# Reading an antibody interface with the growth inhibitor PemK

The starting design is an antibody Fv modelled against the growth inhibitor PemK from Rickettsieae, with loops from both chains on the target. All structures and binding outcomes here come from computation, and none has been measured.

Target sequence, possibly one domain of the protein: MDKIEIKKGDIVVCVLSGDYGKPRPAVVIQSNSLNKTLASILVCPITTYLINTAIYRLLLTPTELNGLKSQSCIMVDKINAISIDKIDTKIGKLSFDEIIELNKALKYCQDLD

Starting design: VH: QVQLVQSGAEVKKPGASVKVSCKGSGYIFRYSSVHWVRQAPGQRLEWIGEIIPINGITYYNQKFKGRVTLTVDISASTAYMELSSLRSEDTAVYYCARIPDWDELTDGFDVWGQGTLVTVSS VL: DVVMTQSPLSLPVTPGEPASISCRSSQSLLNIYGIYALNWYLQKPGQSPQLLIYGASIRASGVPDRFSGSGSGTDFTLKISRVEAEDVGVYYCMQNLDGSATFGQGTKVEIK

Predicted starting complex, target first:
Amino acid sequence: MDKIEIKKGDIVVCVLSGDYGKPRPAVVIQSNSLNKTLASILVCPITTYLINTAIYRLLLTPTELNGLKSQSCIMVDKINAISIDKIDTKIGKLSFDEIIELNKALKYCQDLD
Amino acid sequence: QVQLVQSGAEVKKPGASVKVSCKGSGYIFRYSSVHWVRQAPGQRLEWIGEIIPINGITYYNQKFKGRVTLTVDISASTAYMELSSLRSEDTAVYYCARIPDWDELTDGFDVWGQGTLVTVSS
Amino acid sequence: DVVMTQSPLSLPVTPGEPASISCRSSQSLLNIYGIYALNWYLQKPGQSPQLLIYGASIRASGVPDRFSGSGSGTDFTLKISRVEAEDVGVYYCMQNLDGSATFGQGTKVEIK
């Protein structure tokens, strides 16, 4: 395993409950200060199944930085805790602007502020 | 040209084991799950299990409790199914199949191997 | 365990006729993406199975538009609007919602 630490905004490949065991990308939303002490990591799944007009489906366009190959969206309402052993590969990370939009969507979905 | 190519037919005696291989090509092997399905003569398709190469997690049909082991060799892009303590009712064609990788919309077994006939007879 | 039940189990057809196959699951097949984890496969004589429909209603690449899938919850239907001679074989529904998969019994479609 590479020594690269997983951080908030990283896009990792993992398997989520209720997903046929299909490996999929997910964005790490957990605070970086917690990643070293917890056995699990909070993520939101990324899907190529696009639903127009949903506030809880944050659209992502493929970039070299985020490592996505297809138009996708973050399922901001599907927050999952996964074991760190179920993360194998980091494929990219969100840009600064994408993290801003992610944070806005997370606050909205959880009624924060 | 996504392709799954399986090892050849096997004849086994009761109590023996069989190991069937399934080599994938034309896609990123570690990002697609591999499923194993069998079909006894004249019978329906029966799911055996799944292995997810990227993390090694397996799921097994309880019917095969303790008799099936799924493994992968990522560097060889090959999945293996080993079935032990063979019985005559294990005579079947064994298929591997994949679920496509995550950036494809398809959520089914879109590619199947050609099948491997395993015959168990005394 | 999710139980998958198909009907009919045998379906003799005349080419050009419509055909309809029913599949029922013992529990809802709705997954975390809001898609029903229900697939249809055709196994032609002497061949490996081939995917026809996924997500209950989405045709796989290369599948003719005479095949259609519908349904929700626990009740699903595969329809063939005009059966052709090449459509003979056994049709299976399958679920794979939570890390295990279950096939229906199969429906044998044959020319009468």

Numbering runs sequentially along each chain. Antibody residues are labelled heavy or light, and the rest belong to the target.

The Fv gathers around the target stretch from Val13 to Pro25. Heavy Trp102 in CDR-H3 lies against Val13, Arg24, Pro25 and Ile91, while the loop's aspartates pair with Lys22, Arg24 and Lys69. Heavy Ile52 and heavy Ile54 cover Pro23. From CDR-L1, light Tyr33 meets Asp19, Arg24, Thr47 and Met75. Each variant is compared with the parent sequence, meaning the best design up to that point.

## 1. Light I32L

With light I32L, the modelled complex seems about as tightly bound as before. In CDR-L1, isoleucine rests against Gly18, whereas leucine leans on Lys78. Moving the branch point apparently trades one modest contact for another, and the parent sequence stays.

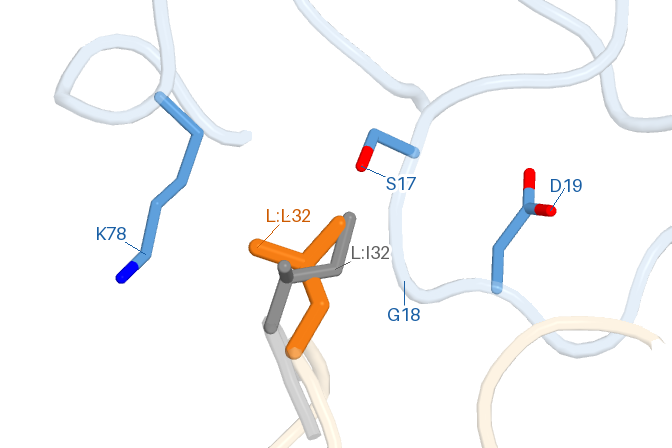
Light I32L near target Gly18 and Lys78, with the old side chain gray, the new one orange and target residues blue. Each close-up shows one of several predicted models, with close polar atoms joined by dashes; the text goes by what most predictions agree on, which may be fewer bonds.

## 2. Heavy Y31F and light N31I

The variant combining heavy Y31F and light N31I is predicted to be a weaker binder than its parent. Originally, heavy Tyr31 in CDR-H1 touches Val13, and light Asn31 in CDR-L1 grazes Gly18. Both edits remove polar groups, but the variant cannot be placed reliably on the target, so neither can be singled out. Both are dropped.

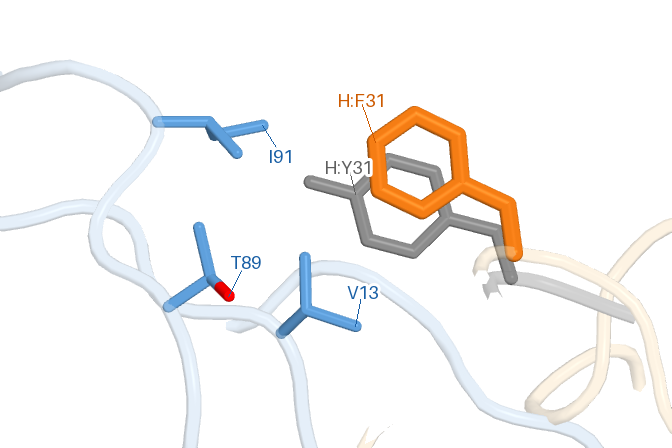
Heavy Y31F, laid onto the parent's pose, beside target Val13, Thr89 and Ile91.

## 3. Heavy Y31R

Under heavy Y31R, interaction with the target is expected to be essentially unaffected. Arginine gives up the ring's contact with Val13 and finds no lasting partner, and heavy Trp102 comes away from Arg24. The tyrosine seems to contribute little in this pose, but nothing is gained by replacing it, so it stays.

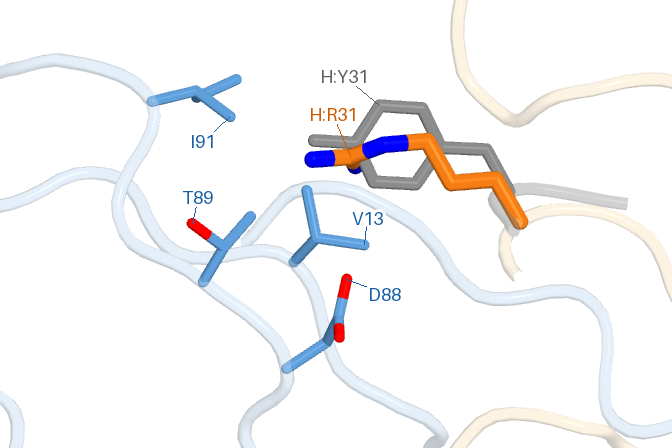
Heavy Y31R with target Val13, Asp88, Thr89 and Ile91.

## 4. Light D98A

For light D98A, predicted binding remains about unchanged. The CDR-L3 aspartate accepts a hydrogen bond from the Gly18 backbone, while alanine makes no stable contact. Such a bond may barely repay the cost of taking water off a carboxylate. The edit is not kept.

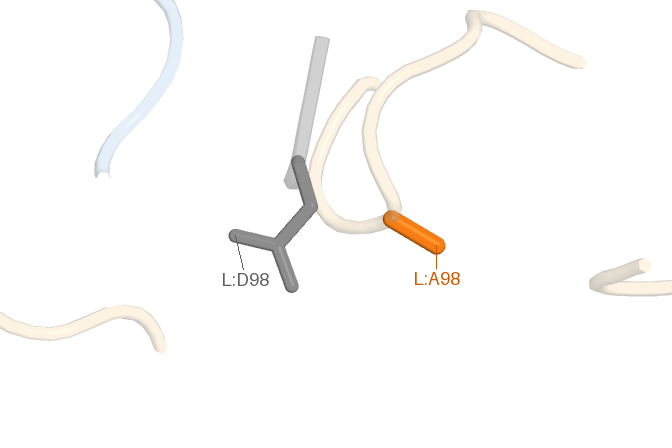
Light D98A, with the old binder laid onto the new pose and no target residue close enough to draw.

## 5. Heavy Y31D

With heavy Y31D, the computed complex seems about as tight as the parent. The Val13 contact goes, as do the salt bridge from heavy Asp103 to Lys69 and the contact of heavy Leu105 with Thr48. These losses do not explain the level outcome, though tolerance of either charge suggests an undemanding position in this pose. Tyrosine remains.

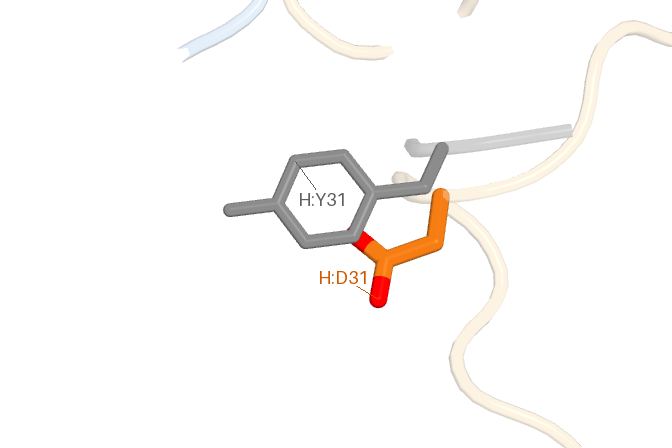
Heavy Y31D, with the old binder superposed on the new pose and no target residue in drawing range.

## 6. Heavy L105D

The heavy L105D variant is predicted to be the stronger binder. At this CDR-H3 position, leucine simply rests on Thr48. Aspartate forms a salt bridge with Arg24, a hydrogen bond with Thr47 and a backbone hydrogen bond with Thr48, fitting against both threonines. A short carboxylate appears to suit this polar, basic patch better than a hydrocarbon.

The pose also shifts. Heavy Tyr31 now meets Pro23 and hydrogen-bonds to Asp88, while heavy Ile52 leaves Val15 and Pro23, and heavy Trp102 leaves Arg24. This variant becomes the parent sequence.

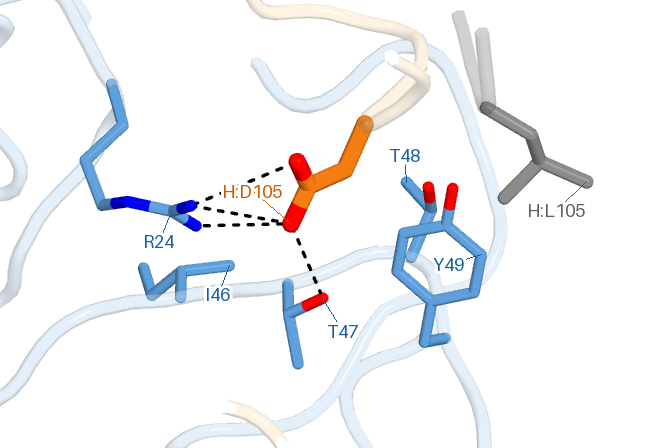
Heavy L105D among target Arg24, Thr47 and Thr48.

## 7. Heavy D105K

Under heavy D105K, the interaction is predicted to be strongly disfavoured. Lysine keeps none of the aspartate's contacts, and its positive charge is probably unwelcome near Arg24. The Fv moves, and heavy Tyr31 loses Pro23 and Asp88. Contacts gained elsewhere, including a salt bridge from heavy Asp107 to Arg24, evidently fail to compensate. Aspartate stays.

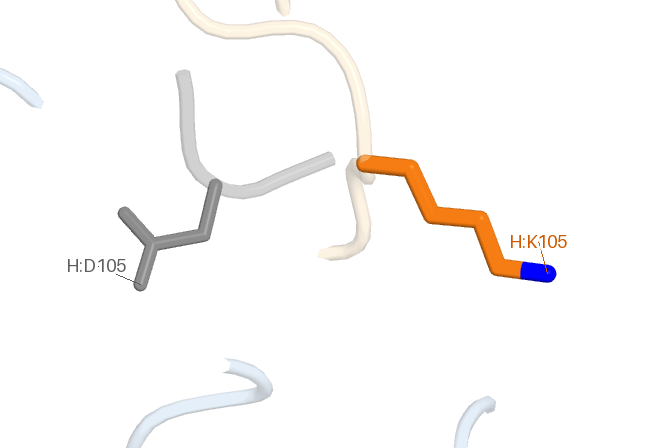
Heavy D105K, with the old binder laid onto the new pose and no target residue near enough to show.

## 8. Light G99F

For light G99F, predicted binding deteriorates sharply. This CDR-L3 glycine only brushes Tyr20, and the variant yields no trustworthy pose. There may be no room for a ring, or the loop may need glycine's backbone freedom; the contacts cannot tell us which. Glycine is retained.

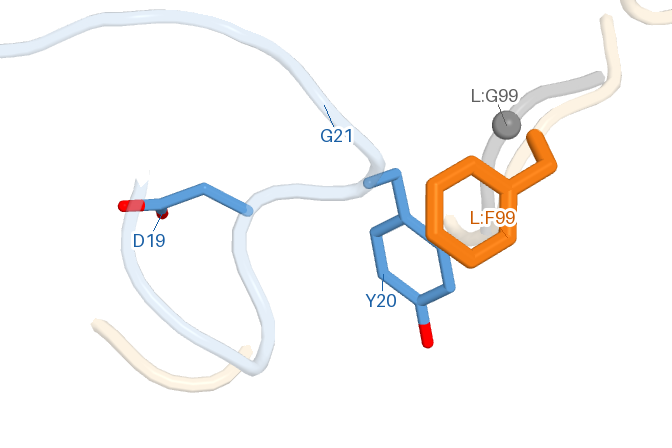
Light G99F, laid onto the parent's pose, beside target Asp19, Tyr20 and Gly21.

## 9. Heavy D105E

With heavy D105E, the modelled complex seems more loosely bound. Glutamate preserves the charge, yet has no steady hold on Arg24, Thr47 or Thr48. The pose shifts and heavy Tyr31 again loses Pro23 and Asp88, although heavy Asp103 regains its bridge to Lys69. The extra methylene probably misplaces the carboxylate, implying that length matters here as well as charge. The parent sequence stands.

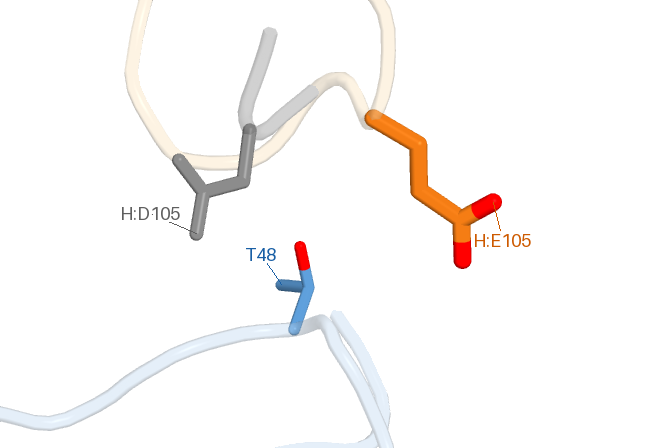
Heavy D105E near target Thr48, with the old binder laid onto the new pose.

## 10. Light G34D

The light G34D variant is computed to bind more strongly than its parent. Glycine at this CDR-L1 position has no stable contact, whereas aspartate bridges to both Arg57 and Lys78. That pairing seems to outweigh the like charge of nearby Asp77.

Elsewhere, heavy Trp102 exchanges Ile91 for Arg24, light Ile32 leaves Gly18, and heavy Asp105 loses its backbone hydrogen bond with Thr48. The edit joins heavy L105D in the parent sequence.

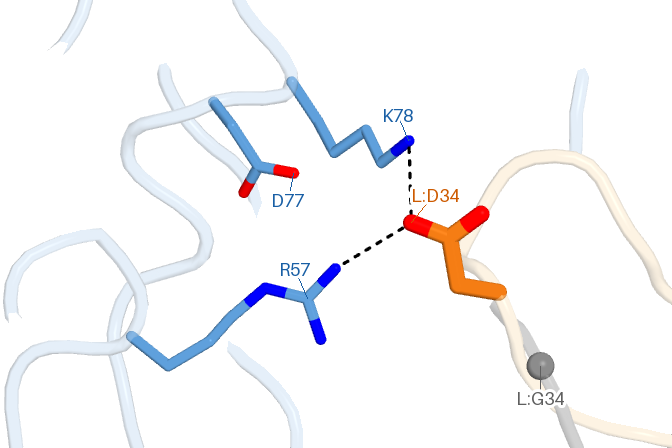
Light G34D with target Arg57, Asp77 and Lys78.

## 11. Heavy W102Y and light D98P

Under heavy W102Y with light D98P, the interaction is expected to be largely unaffected. Tyrosine covers Val13, Arg24 and Pro25 as tryptophan does, swapping Pro23 for Ile91. Light Asp98 by now sits against Tyr20 and hydrogen-bonds to it; proline keeps only the packing. Heavy Asp105 trades its packing against Thr48 for the backbone hydrogen bond. The edits could each be neutral or could cancel, and the pair is set aside.

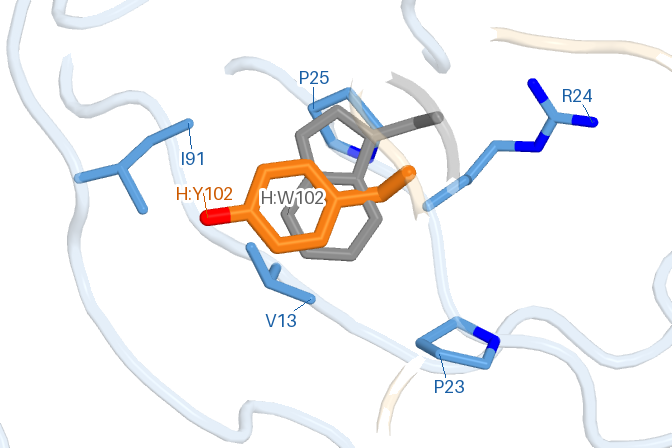
Heavy W102Y against target Val13, Pro23, Arg24, Pro25 and Ile91.

## 12. Heavy N55D

For heavy N55D, computed binding holds roughly level. The CDR-H2 asparagine hydrogen-bonds to the Gly21 backbone, while aspartate, which lacks the amide donor, merely skims Val15 and Gly21. The bond appears to be worth little on balance. Asparagine stays.

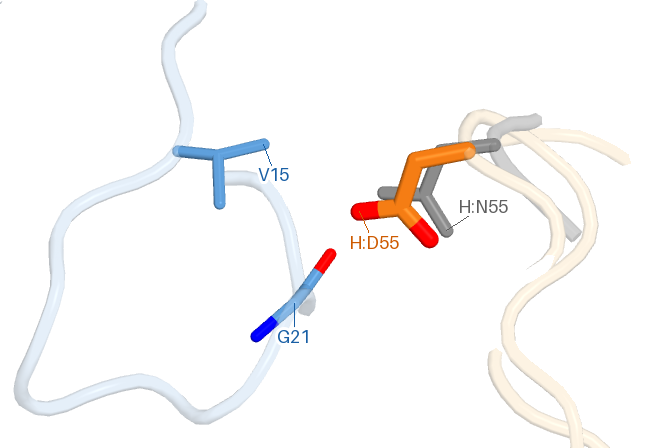
Heavy N55D beside target Val15 and Gly21.

## 13. Heavy S33G

With heavy S33G, the predicted complex seems about as tightly bound. Removing the CDR-H1 serine side chain costs its contact with Lys22, but heavy Ile99 takes up that lysine, which may offset the loss. Heavy Asp105 again swaps packing for a backbone hydrogen bond at Thr48. The edit is not carried forward.

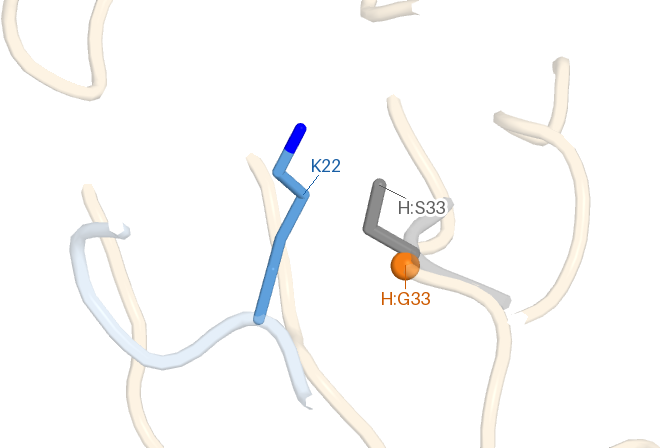
Heavy S33G next to target Lys22.

## 14. Light I35T

The light I35T variant is predicted to be neither clearly stronger nor weaker. Both residues lie against Tyr49 from CDR-L1, and heavy Asp105 recovers its backbone hydrogen bond with Thr48. Threonine is beta-branched like isoleucine and presumably offers the ring enough of the same surface. The parent sequence is unchanged.

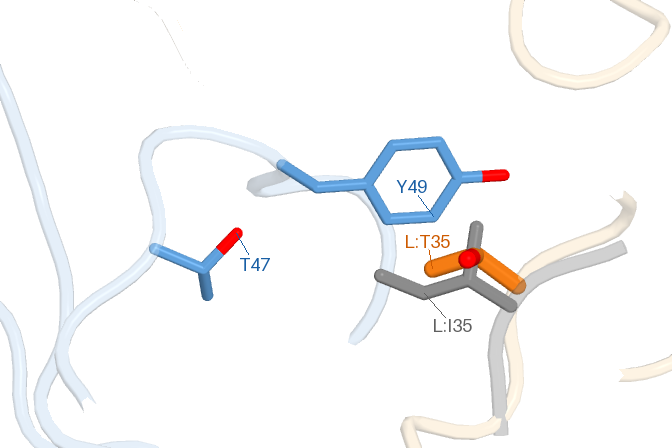
Light I35T with target Thr47 and Tyr49.

## 15. Heavy W102Y and heavy D107N

Under heavy W102Y with heavy D107N, the interaction is predicted to be favoured. Tyrosine again covers Val13, Arg24, Pro25 and Ile91, giving up Pro23. Heavy Asp107, salt-bridged in the starting design, has no steady partner in the parent, and asparagine only grazes Lys22. Heavy Asp105 exchanges packing on Thr48 for the backbone hydrogen bond.

These contacts do not readily explain the gain. Neutralising an unpaired charge may help, since heavy W102Y gives no advantage alongside light D98P, but neither edit is tested alone. Both enter the parent sequence.

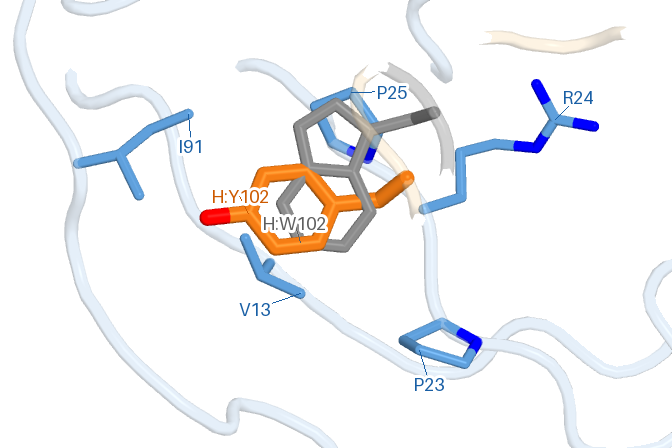
Heavy W102Y with target Val13, Pro23, Arg24, Pro25 and Ile91.

## 16. Heavy N107I and light I58V

For heavy N107I with light I58V, predicted binding deteriorates. The new isoleucine loses the asparagine's slight touch on Lys22, and heavy Ser33 also leaves that lysine. In CDR-L2, light Val58 keeps its contacts with Tyr49 and Ile51. Gains elsewhere, such as the bridge from heavy Asp103 to Lys69, do not rescue the variant. The cost could come from a hydrophobic group near Lys22, from valine's smaller surface, or from both. Neither edit is kept.

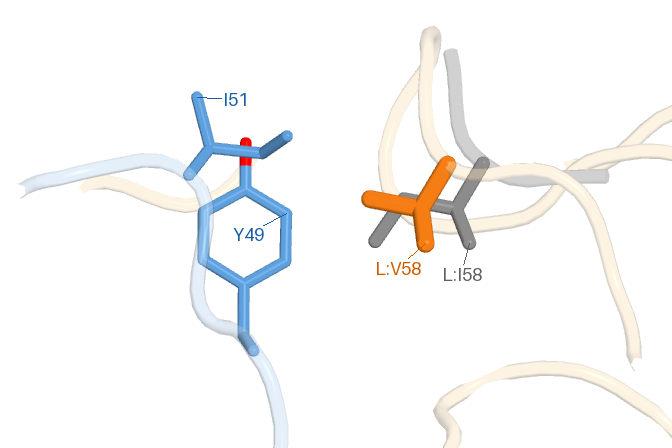
Light I58V against target Tyr49 and Ile51.

## The best design and what the target wants

Variant 15 ranks best, carrying heavy W102Y, L105D and D107N together with light G34D. It is predicted to bind far better than the starting design, and its interface is modelled with confidence.

Final design: VH: QVQLVQSGAEVKKPGASVKVSCKGSGYIFRYSSVHWVRQAPGQRLEWIGEIIPINGITYYNQKFKGRVTLTVDISASTAYMELSSLRSEDTAVYYCARIPDYDEDTNGFDVWGQGTLVTVSS VL: DVVMTQSPLSLPVTPGEPASISCRSSQSLLNIYDIYALNWYLQKPGQSPQLLIYGASIRASGVPDRFSGSGSGTDFTLKISRVEAEDVGVYYCMQNLDGSATFGQGTKVEIK

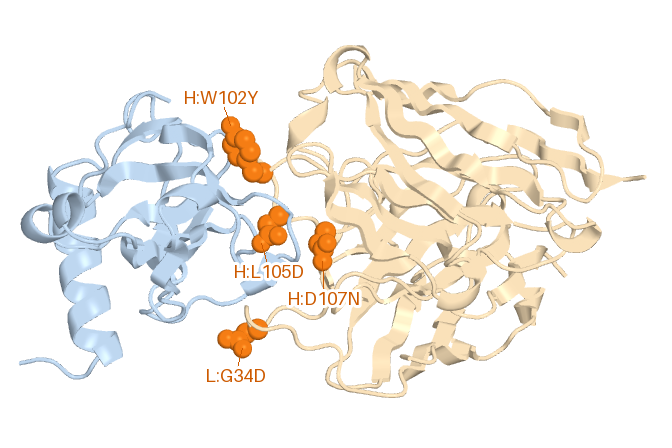
The whole final complex, with the target pale blue, the binder pale orange and side chains that differ from the start as orange spheres.

The predictions favour short carboxylates placed precisely against the target's basic residues: heavy Asp105 at Arg24, Thr47 and Thr48, and light Asp34 at Arg57 and Lys78. Aromatic rings supply much of the packing, with heavy Tyr102 over Val13, Arg24, Pro25 and Ile91, and light Tyr33, never varied, against Asp19, Arg24, Pro45 and Met75. Heavy Tyr31 seems dispensable in the starting pose but engages Pro23 and Asp88 in the final one. At heavy 107, neutral, polar asparagine is favoured, at least in company with heavy Tyr102.

The substitutions tried at light 32, 35 and 98 and at heavy 33 and 55 make little predicted difference. The models argue against leucine, glutamate and especially lysine at heavy 105, and against a bulky ring in place of light Gly99. Isoleucine at light 31 or heavy 107 also deserves caution, although each is seen only alongside a second edit.